Our target is a DUF4351 domain-containing protein from Paenibacillaceae.

Here is its sequence: MELGQEEAFLQQDRADLLALLAIRFGTVPAGAADKIGEIGDLNRLQRLILAACNVPEWKLFEEELEEGEGSRRLVGERFNPIGNDL

And here is the starting nanobody, numbered sequentially along the chain: EVQLVESGGGVVQPGGSLRLSCAASGFTFSKYVMSWVRQAPGKGPEWVSSILARTGIALYADSVKGRFTISRDNSKNTLYLQMNSLRPEDTALYYCARDALYDEDGYVYFYPDHSSQGTLVTVSS

Every structure and every effect on binding you will meet came from computation, and none was measured.

## Variant 1: L59D

We begin with binder L59, which lay against L20 and I23 on a target helix. When it became aspartate, predicted affinity fell sharply, and the starting design remained the current lead. No reliable binding pose emerged, probably because a short, charged side chain is costly to bury against two hydrophobic residues.

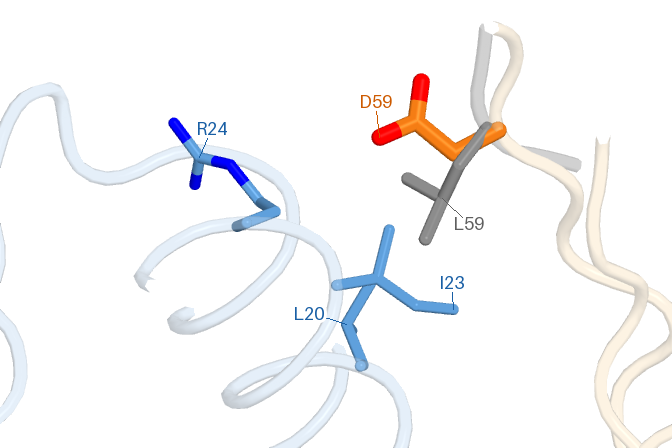
L59D is shown with the old side chain in gray, the new one in orange, and target L20, I23 and R24 in blue. Throughout, dashed lines are the polar contacts of just the one model drawn; a bond that most other predictions lack is treated as absent in the text.

## Variant 2: S50T

Binder S50 only grazed target I23. Threonine in its place left predicted affinity about where it was, and was not kept. The extra methyl group did bring closer contact with I23, but apparently added too little to matter.

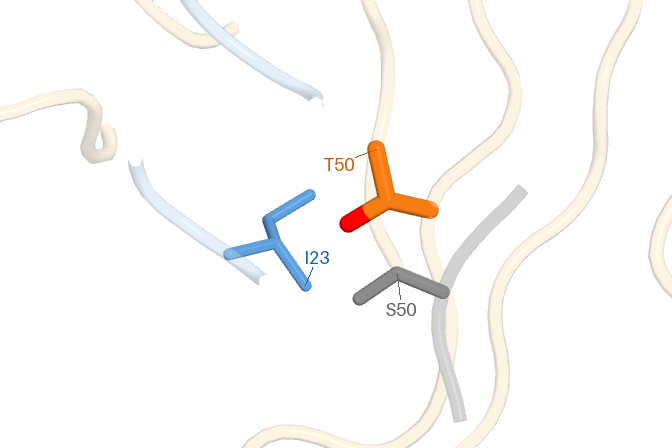
S50T is shown beside target I23.

## Variant 3: R54G, D103L, Y111I

In CDR2, the second binding loop, R54 touched target Q12 and D13, formed a salt bridge with D13, and hydrogen-bonded through its backbone to D16. In CDR3, D103 and Y111 had no steady partners. The three mutations were predicted to improve binding, and this variant became the current lead.

G54 lost the salt bridge but kept the backbone bond. L103 brushed target A30, I111 made no steady contact, and binder F110 gained target A22. So the arginine seemed dispensable, although we cannot credit any one mutation.

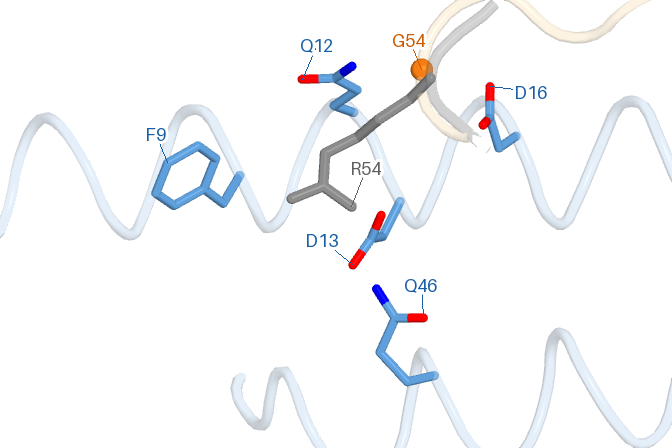
R54G is shown with target F9, Q12, D13, D16 and Q46.

## Variant 4: T55H, I57L, G106M

Binder T55 lay against target D16 and hydrogen-bonded to it through both backbone and side chain. I57 touched target C53, and G106 shared a backbone hydrogen bond with target A30. With all three replaced, the nanobody was predicted to bind far more weakly, so the current lead stood. There was no trustworthy pose to inspect. Added bulk or lost glycine flexibility might have contributed.

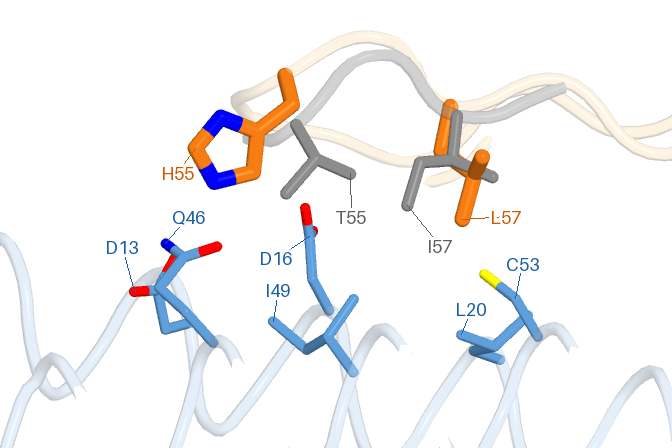
T55H and I57L are laid onto the earlier pose, near target D16, I49 and C53.

## Variant 5: V33M, T55H, F110Y

Here T55H, at the threonine holding target D16, came with different company. V33 in CDR1 skimmed target A19 and I23, while F110 in CDR3 covered A19, A22 and I23. Predicted affinity hardly moved, and nothing was carried forward.

M33 settled against target A19 and I23, Y110 lost I23, and binder L52 gained A19. H55 kept the backbone bond to target D16 and added a hydrogen bond to D13. Gains and losses may have cancelled, but histidine could evidently fit at 55.

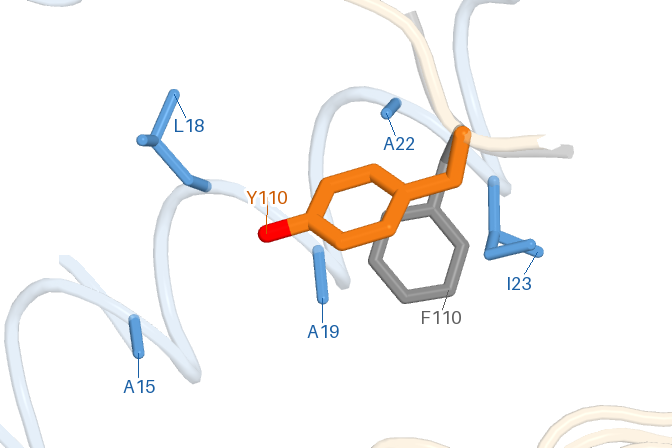
F110Y is shown with target A19, A22 and I23.

## Variant 6: L52T, G106Q, V108H

Binder L52 rested on target D16. In CDR3, G106 and V108 made backbone-to-backbone hydrogen bonds with target A30 and V28, respectively, and the two valines also touched. These mutations were expected to hurt badly and were dropped. The variant could not be placed with confidence. Perhaps larger polar residues disturbed the backbone pairing, though the change at 52 could also have been responsible.

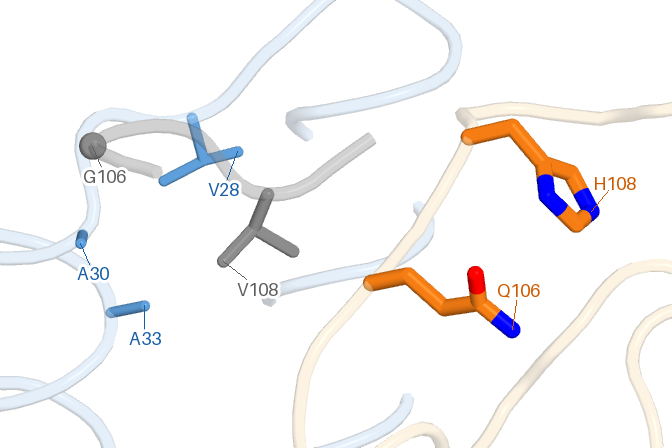
V108H and G106Q are laid onto the earlier pose, beside target V28, A30 and A33.

## Variant 7: V108E

Now take binder V108 alone, the partner of V28 in the target loop. Glutamate here was predicted to impair binding severely, leaving the current lead in place. No convincing complex formed in the model. Glutamate can make the same backbone bonds as valine, so the likely trouble was its side chain, which brought charge into largely nonpolar surroundings.

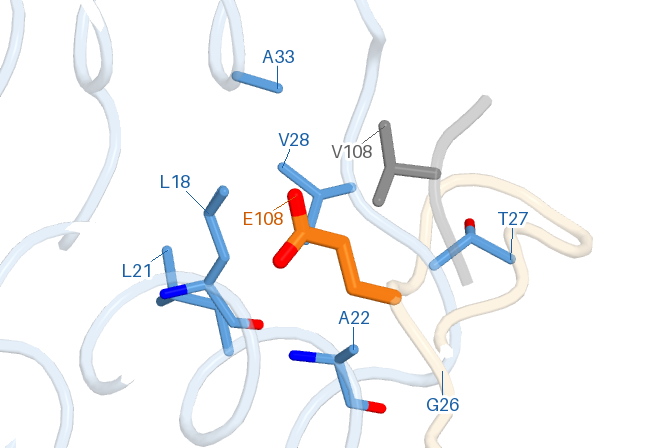
V108E is laid onto the earlier pose, among target L18, L21, A22 and V28.

## Variant 8: F110L

Binder F110 spread its ring over target A19, A22 and I23. With leucine there, predicted affinity rose greatly, and F110L joined the current lead.

L110 kept A19 and I23 but gave up A22, while binder L59 now reached target R24. Because this mutation came alone, it earns the credit. Leucine's branched shape may have let the nanobody seat better on the helix, although the contacts hardly explain so large a gain.

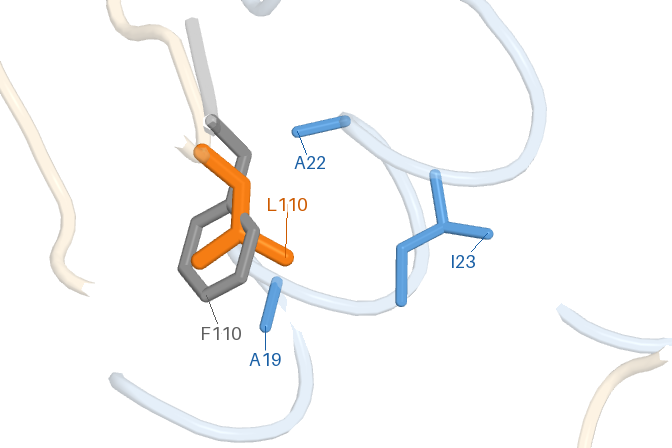
F110L is shown against target A19, A22 and I23.

## Variant 9: L52H

Back in CDR2, L52 leaned on target D16. The histidine variant was predicted to bind much more weakly and was set aside. It gave no dependable pose. You might expect a polar residue to suit an aspartate neighbor, but this leucine had also touched target A19 or L20 in other designs, which suggests a need for a nonpolar side chain.

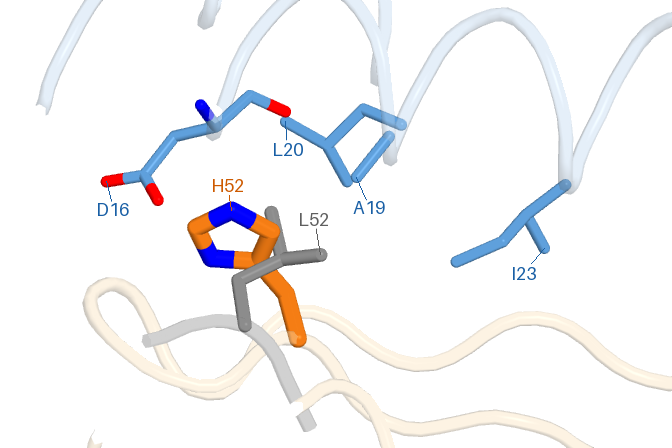
L52H is shown with target D16, A19, L20 and I23.

## Variant 10: G106K, Y107S, L110F

All three mutations fell in CDR3, where G106 bonded to the backbone of target A30, Y107 lay on target T27 and P29, and L110 met target A19 and I23. Predicted affinity fell steeply, and the current lead stayed.

The binding geometry was left uncertain. Restoring phenylalanine presumably undid the earlier gain, but F110 had supported a clear pose before, so the other mutations probably added damage.

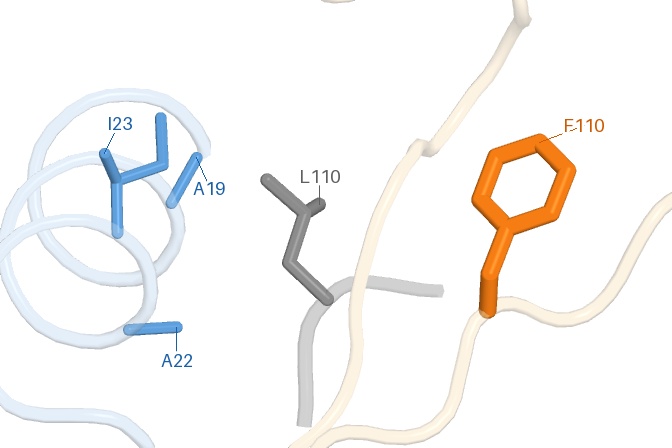
L110F is laid onto the earlier pose, facing target A19, A22 and I23.

## Variant 11: L52S, G54L, L59E

Binder L52 and the backbone of G54 both engaged target D16, while L59 spanned target L20, I23 and R24. This combination was predicted to impair binding greatly and was discarded. No credible pose remained. As with aspartate earlier, an acid at 59 probably suited the hydrophobic patch poorly, even with R24 nearby, though the other two mutations may share the blame.

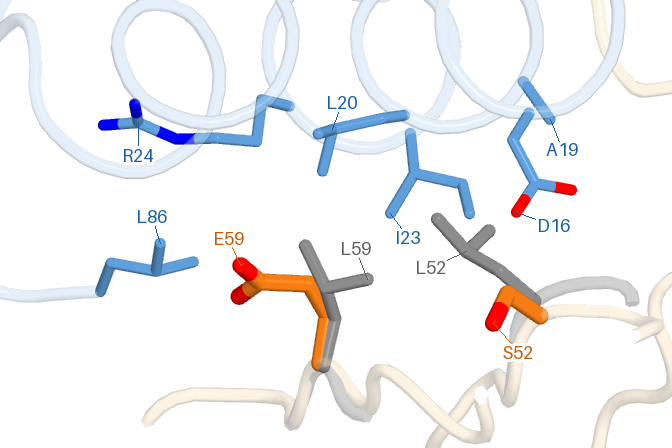
L59E and L52S are laid onto the earlier pose, near target D16, L20, I23 and R24.

## Variant 12: I57E, L101Y, L110F

Binder I57 contacted target C53, L101 in CDR3 sat on target A15 and L18, and L110 covered target A19 and I23. Replacing all three was expected to hurt severely, so none of the mutations was kept. The model offered no firm placement. Beyond the return to phenylalanine, putting a charge into the nonpolar contact at 57 was a plausible cost.

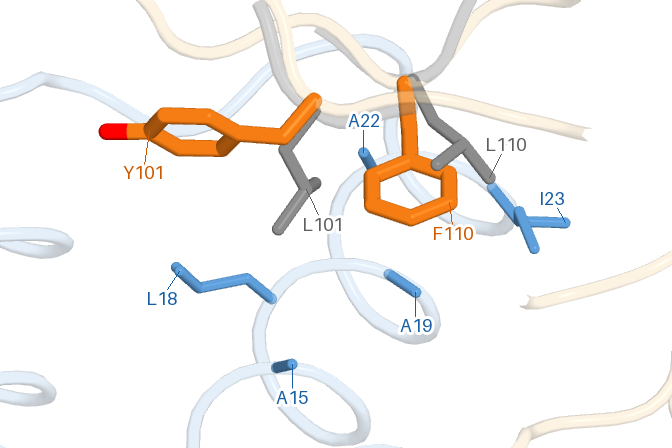
L101Y and L110F are shown with target A15, L18, A19, A22 and I23.

## Variant 13: G54H, L101Q, L110Y

This variant changed the same two leucines, L101 on target A15 and L18 and L110 on target A19 and I23, along with G54, whose backbone held target D16. It was predicted to bind about as tightly as the current lead, which was retained.

H54 kept the backbone bond and reached target Q12. Q101 only brushed target L18, Y110 traded target I23 for A22, and binder L52 and T55 gained contact with target A19 and D16, respectively. New contacts may have offset the losses, so we cannot rule out every aromatic residue at 110.

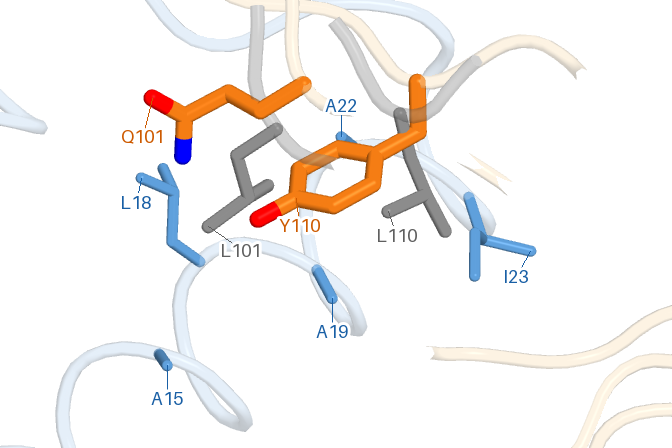
L110Y and L101Q are shown with target A15, L18, A19, A22 and I23.

## Variant 14: L52K

Binder L52, next to the acidic target D16, now became lysine. Predicted affinity fell a long way, and leucine stayed. A salt bridge was conceivable, yet no reliable pose appeared. Together with the histidine result, this suggests that the site favored nonpolar packing over charge pairing.

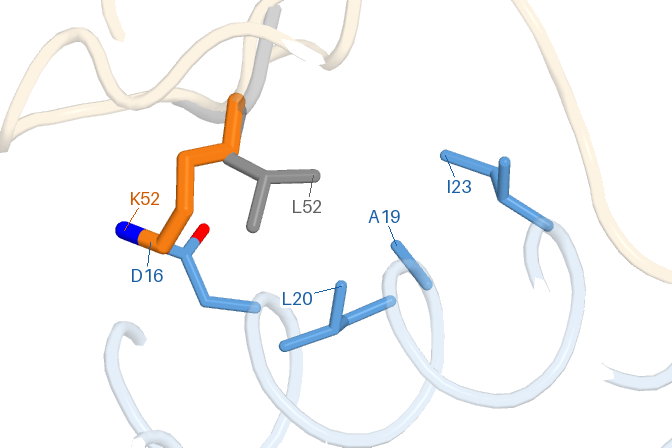
L52K is laid onto the earlier pose, beside target D16, A19, L20 and I23.

## Variant 15: S50R, L59I, Y109W

Binder S50 lightly touched target I23, L59 covered target L20, I23 and R24, and Y109 rested on target T27. The variant was predicted to bind more weakly and was not adopted.

R50 pressed against I23 and W109 kept T27, but I59 no longer reached R24, and binder W47 lost its contact with I23. Crowding by arginine, or isoleucine's different branching, may have unsettled this patch.

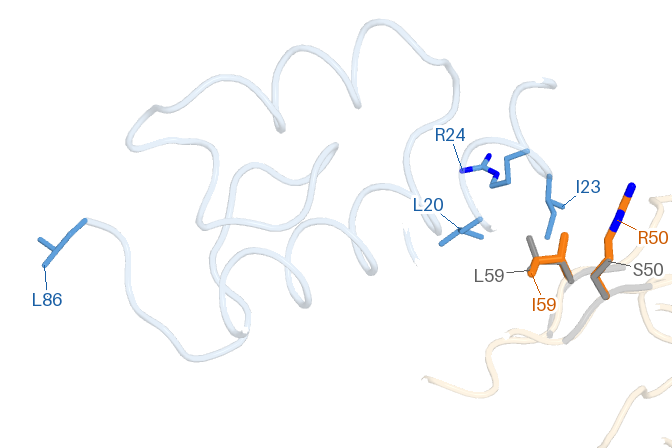
L59I and S50R are shown with target L20, I23 and R24.

## Variant 16: K31T, L101Y, L103V

Binder K31 and L103 made only glancing contact with target Q12 and A30, respectively, whereas L101 sat against target A15 and L18. These mutations were predicted to impair binding, and the current lead held.

T31 and V103 had no steady partners. Y101 touched target L18 and A19 and hydrogen-bonded to the backbone of A15 and A19, while binder T55 and V108 also gained contacts. The added interactions leave the decline unexplained.

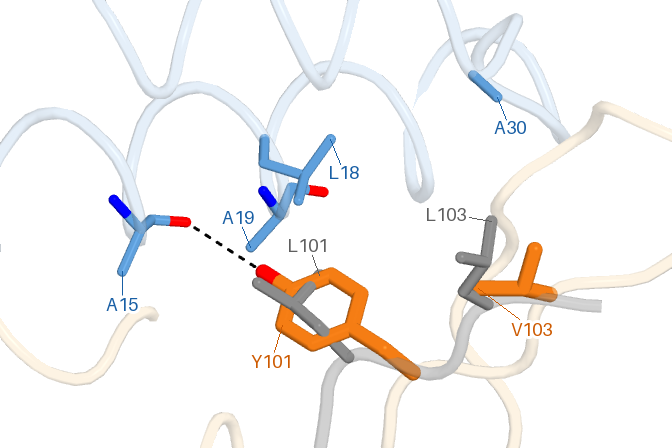
L101Y and L103V are shown with target A15, L18, A19 and A30.

## Variant 17: S50F, A53H, L110F

Binder S50 was just within reach of target I23, the A53 backbone bonded to target D16, and L110 lay on target A19 and I23. With larger residues at all three, predicted affinity fell heavily, and the variant was dropped.

F50 and F110 both met I23, with F110 also keeping A19. H53 retained its backbone bond and touched target Q12. Notice that binder L59 lost target R24, the contact gained with F110L. Reversing that mutation likely explained much of the fall.

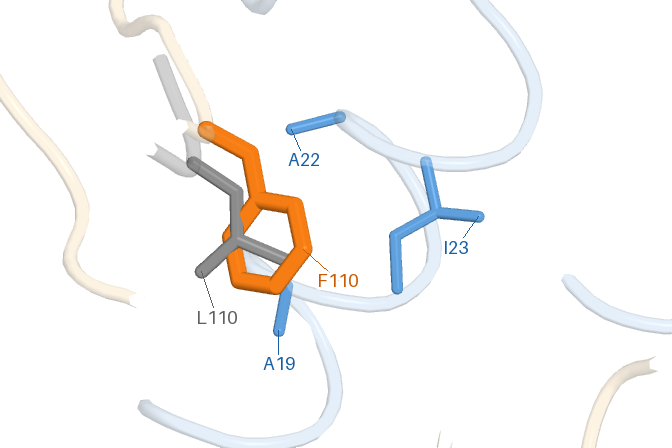
L110F is shown against target A19, A22 and I23.

## Variant 18: G54R, T55S, Y107G

Binder G54 and T55 hydrogen-bonded to target D16, and Y107 lay across target T27 and P29. The mutations were expected to hurt and were not carried forward.

R54 regained the salt bridge to target D13 and touched F9 and Q12, while S55 preserved both bonds to D16. But G107 merely skimmed the target loop, and binder G106 lost its bond to target A30. Removing the tyrosine may have loosened CDR3 more than the salt bridge could repay.

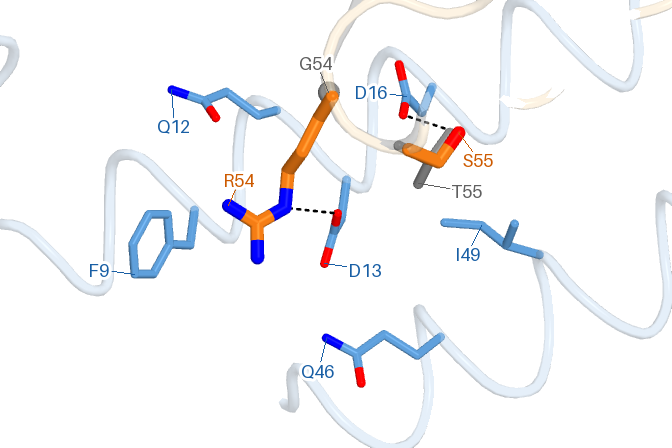
G54R and T55S are shown with target F9, Q12, D13 and D16.

## The design and its target

The best design overall was variant 8, carrying R54G, D103L, F110L and Y111I. It had a confidently modelled interface and was predicted to bind far more tightly than the start.

Here is its sequence: EVQLVESGGGVVQPGGSLRLSCAASGFTFSKYVMSWVRQAPGKGPEWVSSILAGTGIALYADSVKGRFTISRDNSKNTLYLQMNSLRPEDTALYYCARDALYLEDGYVYLIPDHSSQGTLVTVSS

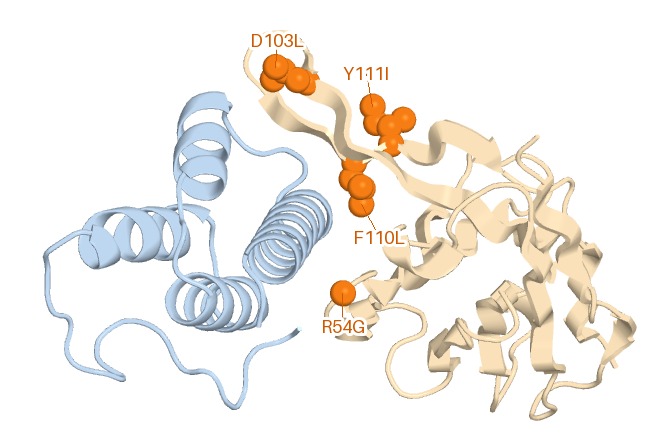
The whole complex is shown with the target in pale blue, the binder in pale orange, and side chains that differ from the start as orange spheres.

So what does this target want? Along its helix, the predictions favor nonpolar side chains of a suitable shape: binder L110 on target A19 and I23, L59 on target L20, I23 and R24, and W47 on target I23. Leucine at 110 was the only gain traced to a single mutation. Binder L101 on target A15 and L18, and I57 on target C53, extend that surface, though neither was varied alone.

Around target D16, the predictions favor leucine at binder 52 and backbone hydrogen bonds from 53 to 55, with no need for a salt bridge from 54. Along the target loop, they favor backbone pairing through binder G106 and V108, with tyrosines at 107 and 109 covering target T27 and P29.

They argue against acids at binder 59 or 108, histidine or lysine at 52, and phenylalanine at 110. More tentatively, since these mutations came in groups, they discourage bulk at 50 and replacing G106 or Y107.